The target was the Halobacterial output domain-containing protein from Mycobacteriales.

Target sequence: MTTQDDWAPDACTLPTSERPLRIAAFSDLFGHVLRWTRSETTRLDLVLPSDIESAARDLAGRESECCSFFTFTFEVADDHLVMHICVPTSQVVVLDAIETRVSS

Starting nanobody, numbered sequentially along its chain: QWQLVESGGGLVQAGGSLRLSCTASGFTFSTSAMGWYRQTAGNEREWVAWINYRGYTYYADSVKGRFTISRDNAKNTVYLQMNSLKPEDTAVYYCAALPNGRGYYPPSKYWGQGTPVTVSS

Folding the sequences together gives this model.
Amino acid sequence: MTTQDDWAPDACTLPTSERPLRIAAFSDLFGHVLRWTRSETTRLDLVLPSDIESAARDLAGRESECCSFFTFTFEVADDHLVMHICVPTSQVVVLDAIETRVSS
Amino acid sequence: QWQLVESGGGLVQAGGSLRLSCTASGFTFSTSAMGWYRQTAGNEREWVAWINYRGYTYYADSVKGRFTISRDNAKNTVYLQMNSLKPEDTAVYYCAALPNGRGYYPPSKYWGQGTPVTVSS
Repeated sequence: MTTQDDWAPDACTLPTSERPLRIAAFSDLFGHVLRWTRSETTRLDLVLPSDIESAARDLAGRESECCSFFTFTFEVADDHLVMHICVPTSQVVVLDAIETRVSS
Repeated sequence: QWQLVESGGGLVQAGGSLRLSCTASGFTFSTSAMGWYRQTAGNEREWVAWINYRGYTYYADSVKGRFTISRDNAKNTVYLQMNSLKPEDTAVYYCAALPNGRGYYPPSKYWGQGTPVTVSS
């Protein structure tokens, strides 16, 4: 499995040796997406099965520590979880990369 | 103009099986998550199963091991195979869709009109 340098943000503070684990965890989450919606230029919404809520929240917490430009928020319902991923305008290319990975 | 049409409901004895179908049109089926819900009188709709556009499946605890969701993208159809049916499975079953696509889509869940299932004891 190759590392994903082309969509990892330059502002991420994690050492390079930790990137493959984080990228793999992102890829695992993206496999479960039920729906994605680019609701704003700076906002991507992911609808996920509710049974992966703890994995989604854990990833959001780790990414917020690494890359402080992310804002993650969650809406919980009985049959799904919505994960909102927001970035500043300067980081829109990161969100574009995430959307491409989710939609592929 | 989208459409979801369920079929395959009916009356069946406890322990029996039914296969529900839902045929979709008016949106790109192959990139949509599809699901099944059910509803009894006086209650909110209860989620039963999802299948995402990559083929991963998810089930409510009450149906795991008895129900199987599947899809046929060539026919724009999602199925629910219901085995070992119990009287508690009696409900109107609804097909649901979450269309995906590039660009800004409003968040919405598309619903069929429902197909009734009665499981007699």

All structures and outcomes described here were predicted by computation, and none was measured in an experiment.

The first candidate carried L98R in CDR3, which in silico lowered affinity sharply. The binder's Leu98 had rested against target Leu34 and Arg35, and with arginine there the complex could not be modelled reliably. A positive charge was probably ill suited to a place between a hydrophobic side chain and another arginine.

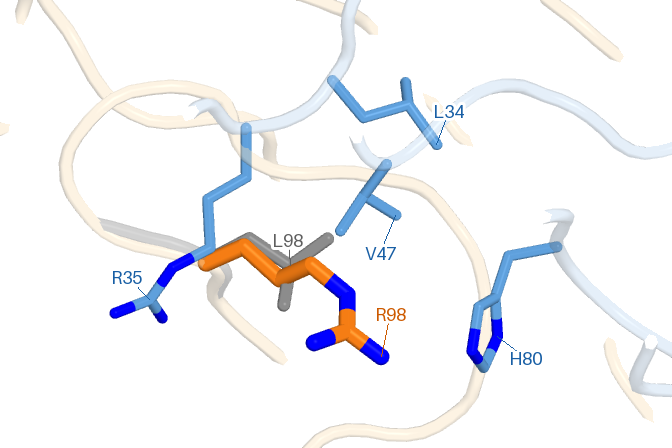
L98R overlaid on the earlier pose near target Leu34 and Arg35, with the old side chain in gray, the new one in orange and target residues in blue. In every panel, a dashed line is a polar contact in that particular model; a bond that most other predictions lack is treated as absent in the text.

Relative to the starting design, R54L, P99E, G103L and Y105R together made a far poorer predicted binder, with no dependable pose. Of the four binder residues, only Arg54 had been substantially engaged, lying against target Gly31 and hydrogen bonding to the target backbone at Arg101, Val102 and Ser104. A leucine side chain cannot make such bonds, although the combined change left the cause open.

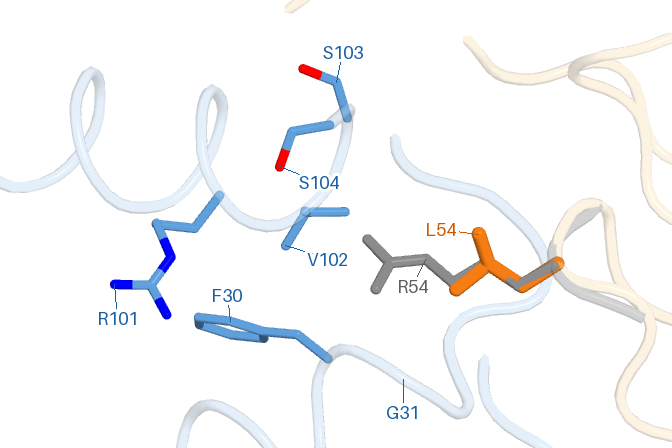
R54L overlaid on the earlier pose, beside target Gly31, Arg101, Val102 and Ser104.

The computed effect of Y104M was strongly negative for binding, and no convincing complex emerged. The binder's Tyr104 had made no lasting contact with the target, so the contacts did not explain the result.

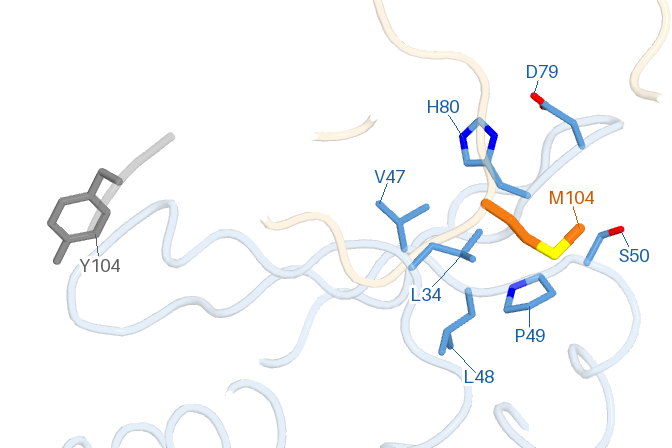
Y104M overlaid on the earlier pose, with target Leu34, Val47, Pro49 and His80.

N52I, in CDR2, pushed predicted binding steeply downward and left the nanobody's placement uncertain. Its Asn52 had hydrogen bonded to the backbone of target Gly31 and Val33 while touching Leu34. Isoleucine is similar in size but branched and nonpolar, and presumably left those backbone groups without a partner.

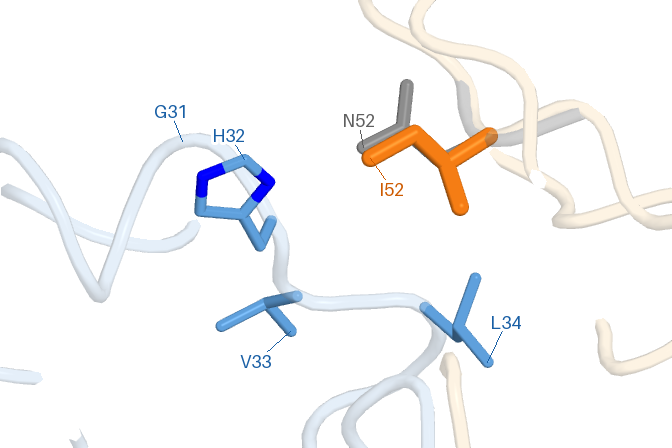
N52I overlaid on the earlier pose, next to target Gly31, Val33 and Leu34.

In silico, Y53T raised affinity, and this candidate became the best design so far. The binder's Tyr53 had hydrogen bonded to the backbone of target Val102, whereas threonine made no steady contact, and its neighbors Asn52 and Arg54 also gave up some interactions. The gains lay in CDR3. Binder Gly101 formed a backbone hydrogen bond with the backbone of target Arg38, and binder Arg102 settled against that arginine and formed a salt bridge with target Glu99. Removing the bulky ring may have let the nanobody sit in a way that favored this loop.

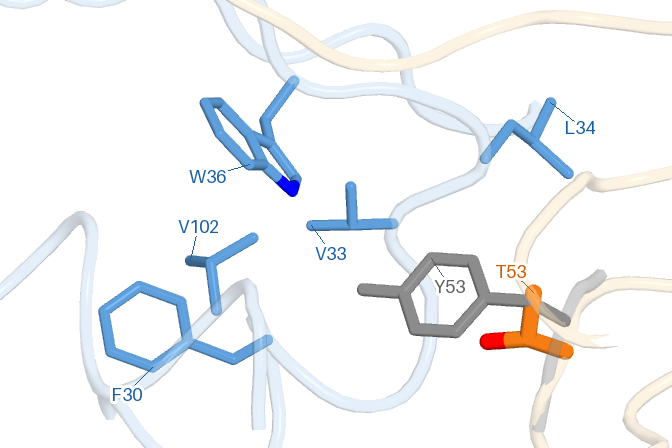
Y53T with target Phe30, Val33, Trp36 and Val102.

Compared with this design, the combination of A33Q, R102D, Y105N and S108Q was predicted to bind far more weakly and could not be placed reliably. Binder Ala33 had touched target Leu34, and the backbone of binder Ser108 had bonded to target Arg35. The binder's Tyr105 had lain across target Asp45, Val82 and His84, with a hydrogen bond to Glu75. Aspartate at binder position 102 could also have turned the attraction to target Glu99 into repulsion, but no single substitution could be blamed from this candidate.

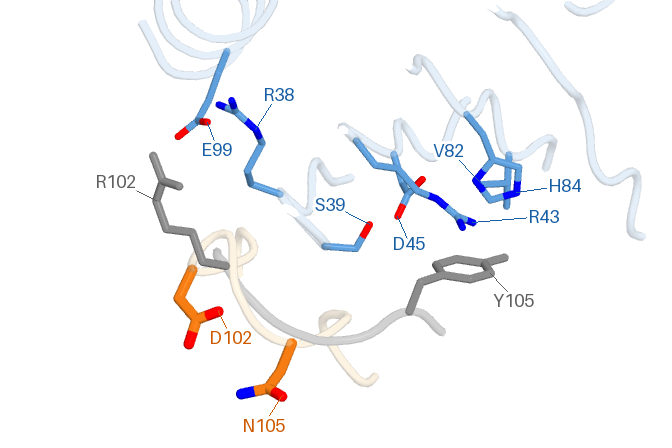
Y105N and R102D overlaid on the earlier pose, among target Arg38, Asp45, Val82, His84 and Glu99.

For G101S, the computed outcome was positive for binding, and the substitution was carried forward alongside Y53T. Serine kept both of glycine's main-chain pairings, with target Trp36 and Arg38. Binder Arg102 gained contact with target Trp36, and a backbone hydrogen bond to target Arg35 passed from binder Ser108 to Pro107. Serine is less flexible than glycine and may have steadied the loop along the target strand.

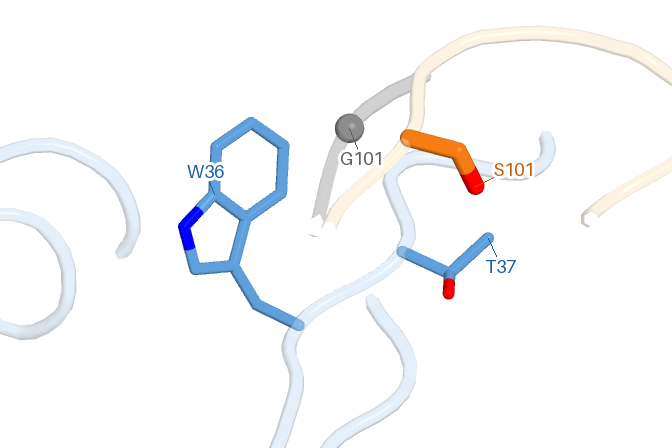
G101S beside target Trp36 and Thr37.

S101R, at the same position, moved predicted binding downward, so serine stayed. The main-chain bonds to target Trp36 and Arg38 survived, and binder Pro107 even gained packing against target Arg35. The contacts therefore offered no clear reason why the longer, charged side chain fared worse.

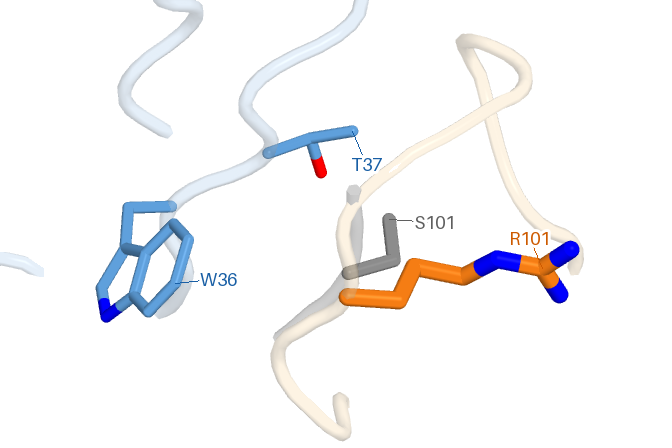
S101R beside target Trp36 and Thr37.

In the model, N52S lowered affinity. In the best design so far, Asn52 hydrogen bonded to the backbone of target Gly31, whereas serine only grazed Gly31, Val33 and Leu34. Although polar, serine was probably too short to make the bond.

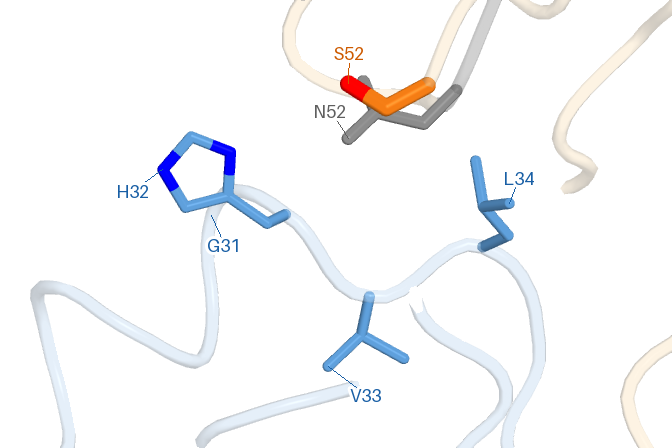
N52S with target Gly31, His32, Val33 and Leu34.

Relative to the best design so far, R54V gave a much poorer predicted binder with no well-defined pose. Binder Arg54 had been lying against target Gly31 and bonding to the backbone of target Arg101 and Ser104. Changed alone this time, the position appeared to need a long hydrogen bond donor able to reach the end of the target's last helix.

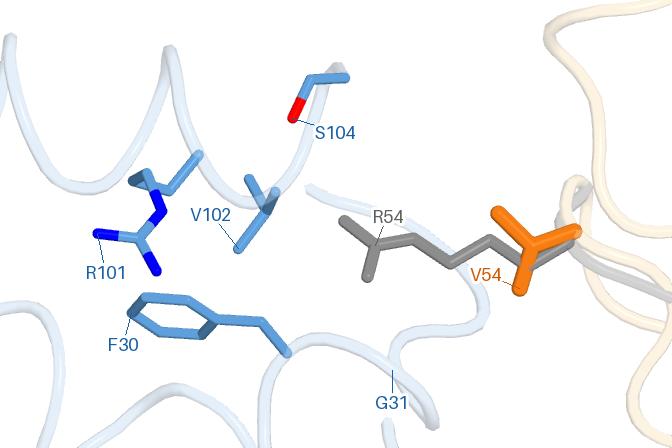
R54V overlaid on the earlier pose, near target Gly31, Arg101 and Ser104.

The next candidate combined T53S, Y104R, Y105D and P107N, and its computed outcome was favorable, so all four entered the best design so far. Binder Pro107 had offered a backbone hydrogen bond to target Arg35, while Asn107 bonded to target Glu75 and His80. Binder Ser53, like threonine, made no steady contact. The binder's Tyr105 had by now lost its hold on the target, and Asp105 only brushed Arg35. Binder Tyr104 had grazed target Ser39, and the arginine replacing it came close to the like charge of Arg35.

Elsewhere, binder Asn52 regained contact with target Leu34, the backbone of binder Pro99 bonded to target Arg35, and framework Glu44 approached the similarly charged target Asp78. The new hydrogen bonds plausibly outweighed the two repulsions, but the share of each substitution was not isolated.

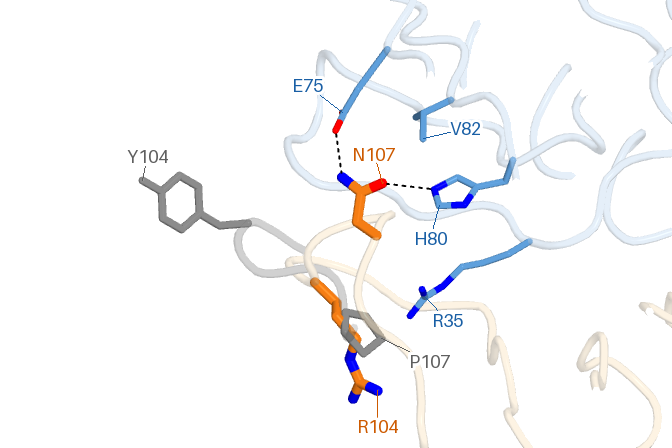
P107N and Y104R, with the old binder overlaid on the new pose, near target Arg35, Glu75, His80 and Val82.

Together, N100F, G103L, P106G and S108P drove predicted binding far downward, leaving no trustworthy pose. All four binder positions had engaged the target's strands. Asn100 had bonded to the backbone of target Trp36, and Gly103 to that of target Arg38. Pro106 and Ser108 had both bonded to target Arg35, with the proline also resting on target Asp45 and Val82. Adding or removing glycine and proline alters the shapes a loop can take, so CDR3 may have lost its fit as a whole.

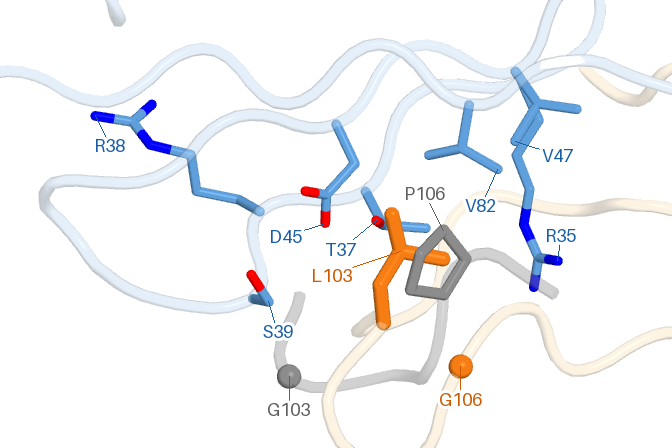
P106G and G103L overlaid on the earlier pose, with target Arg35, Arg38, Asp45 and Val82.

In silico, N100F alone reduced affinity, though less severely. Phenylalanine still lay against target Trp36 but lacked asparagine's hydrogen bond to its backbone, and binder Ser101 lost its main-chain bonds to target Trp36 and Arg38. The asparagine thus seemed to hold the adjoining stretch of loop in register with the strand.

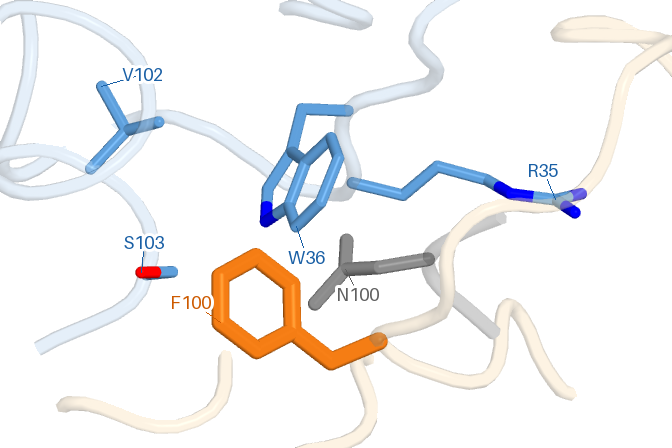
N100F near target Arg35, Trp36 and Val102.

N52S, tried again on the updated best design so far, made a poorer predicted binder. Here Asn52 had bonded to the backbone of both Gly31 and Val33 of the target and touched Leu34, and serine made only glancing contact with the three. The preference for asparagine had survived the changes in CDR3.

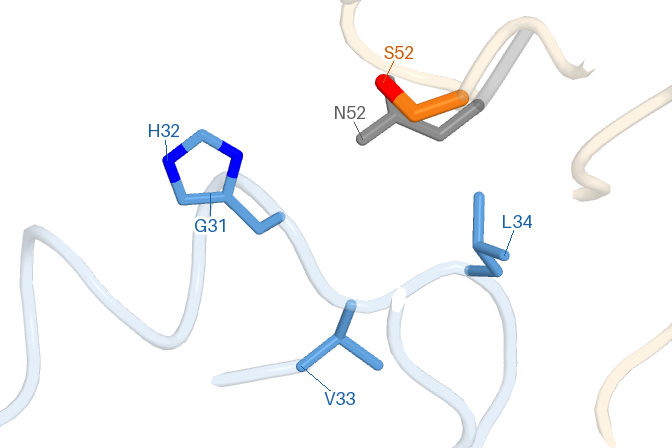
N52S beside target Gly31, Val33 and Leu34.

The computed result of combining N52F, L98D, S101F and S108Y was strongly negative, and the complex could not be modelled with confidence. On the binder, Phe52 removed the amide that had bonded to the target backbone, and Asp98 put a charge where leucine had met target Leu34 and Arg35. Large rings also replaced two serines that had bonded to target Arg35, Trp36 and Arg38. Any of these changes could have contributed.

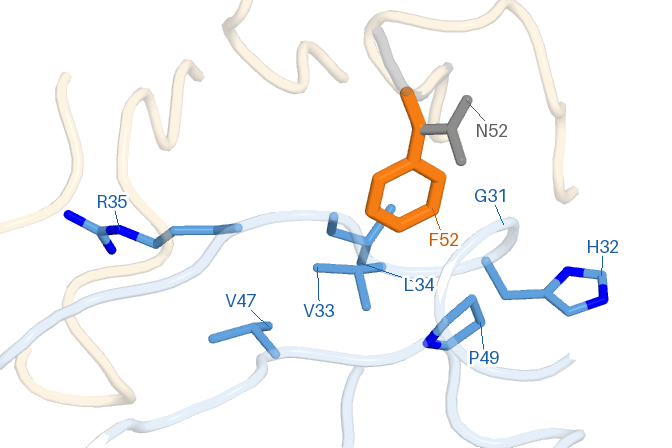
N52F overlaid on the earlier pose, among target Gly31, His32, Val33 and Leu34.

S108D left predicted binding essentially where it was, and serine was retained. Binder Ser108 had bonded to target Arg35 through both backbone and side chain, while aspartate kept only the backbone bond. Either the side-chain bond mattered little or a negative charge near the arginine made up for it, although no salt bridge appeared.

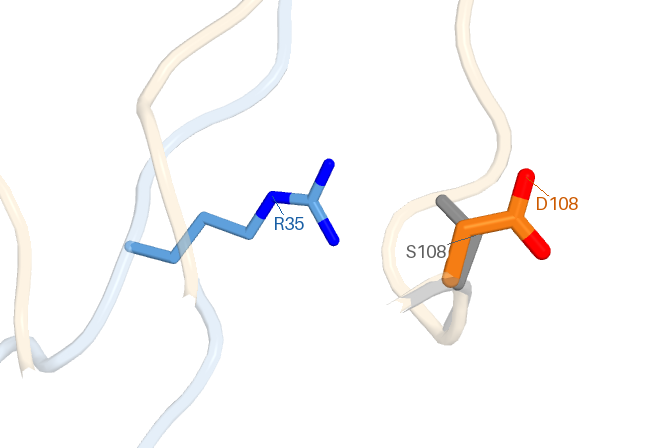
S108D beside target Arg35.

In silico, A33I in CDR1 greatly lowered affinity and gave no reliable pose. Binder Ala33 had sat against target Leu34, which was also contacted by the binder's Trp50, Asn52, Tyr58 and Leu98. This crowded site probably had room for a methyl group but not for a larger, branched side chain, even a hydrophobic one.

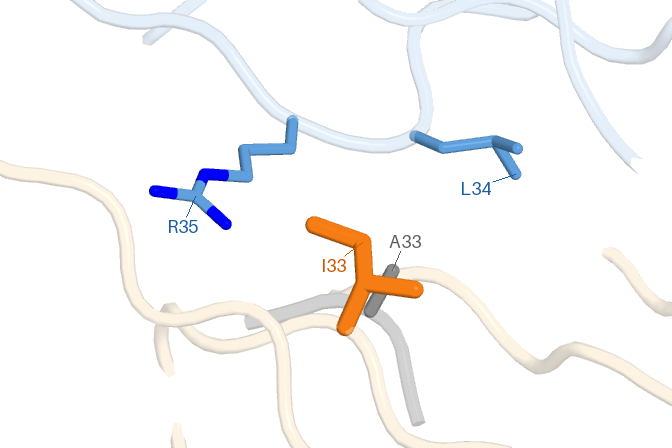
A33I overlaid on the earlier pose, next to target Leu34 and Arg35.

The best design overall was the candidate that brought in T53S, Y104R, Y105D and P107N. It differed from the start by Y53S, G101S, Y104R, Y105D and P107N, had a confidently modelled interface, and was predicted to bind far better than the starting nanobody.

Final sequence: QWQLVESGGGLVQAGGSLRLSCTASGFTFSTSAMGWYRQTAGNEREWVAWINSRGYTYYADSVKGRFTISRDNAKNTVYLQMNSLKPEDTAVYYCAALPNSRGRDPNSKYWGQGTPVTVSS

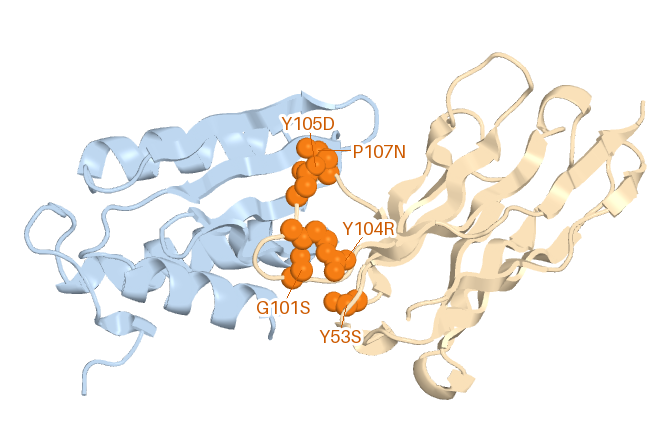
The whole final complex, with the target in pale blue, the binder in pale orange and the side chains that differ from the start as orange spheres.

Overall, the predictions favored a binder that enclosed target Leu34 and supplied hydrogen bonds to the target backbone on either side of it. Around Leu34, this meant a small residue at binder position 33 and a nonpolar leucine at 98, alongside Trp50 and Tyr58. The target backbone was best served by polar side chains of the proper reach: the binder's Asn52 for target Gly31 and Val33, Arg54 for the target's C-terminal end, and Asn100 for target Trp36. Framework Tyr37 and Trp47 met target Asp79 in both the starting and final models, although, like Trp50 and Tyr58, they were never varied.

The models also preferred a small residue to tyrosine at binder position 53, and serine to glycine or arginine at 101, where CDR3 paired with the target strand at Trp36 and Arg38. The favored loop placed Arg102 by target Glu99 and Asn107 by target Glu75 and His80, though neither was tested alone, and it accepted serine or aspartate at 108. The predictions argued against added bulk at binder position 33, a charge at 98, a shorter side chain at 52, and hydrophobic replacements for the hydrogen bonding residues at 52, 54 and 100.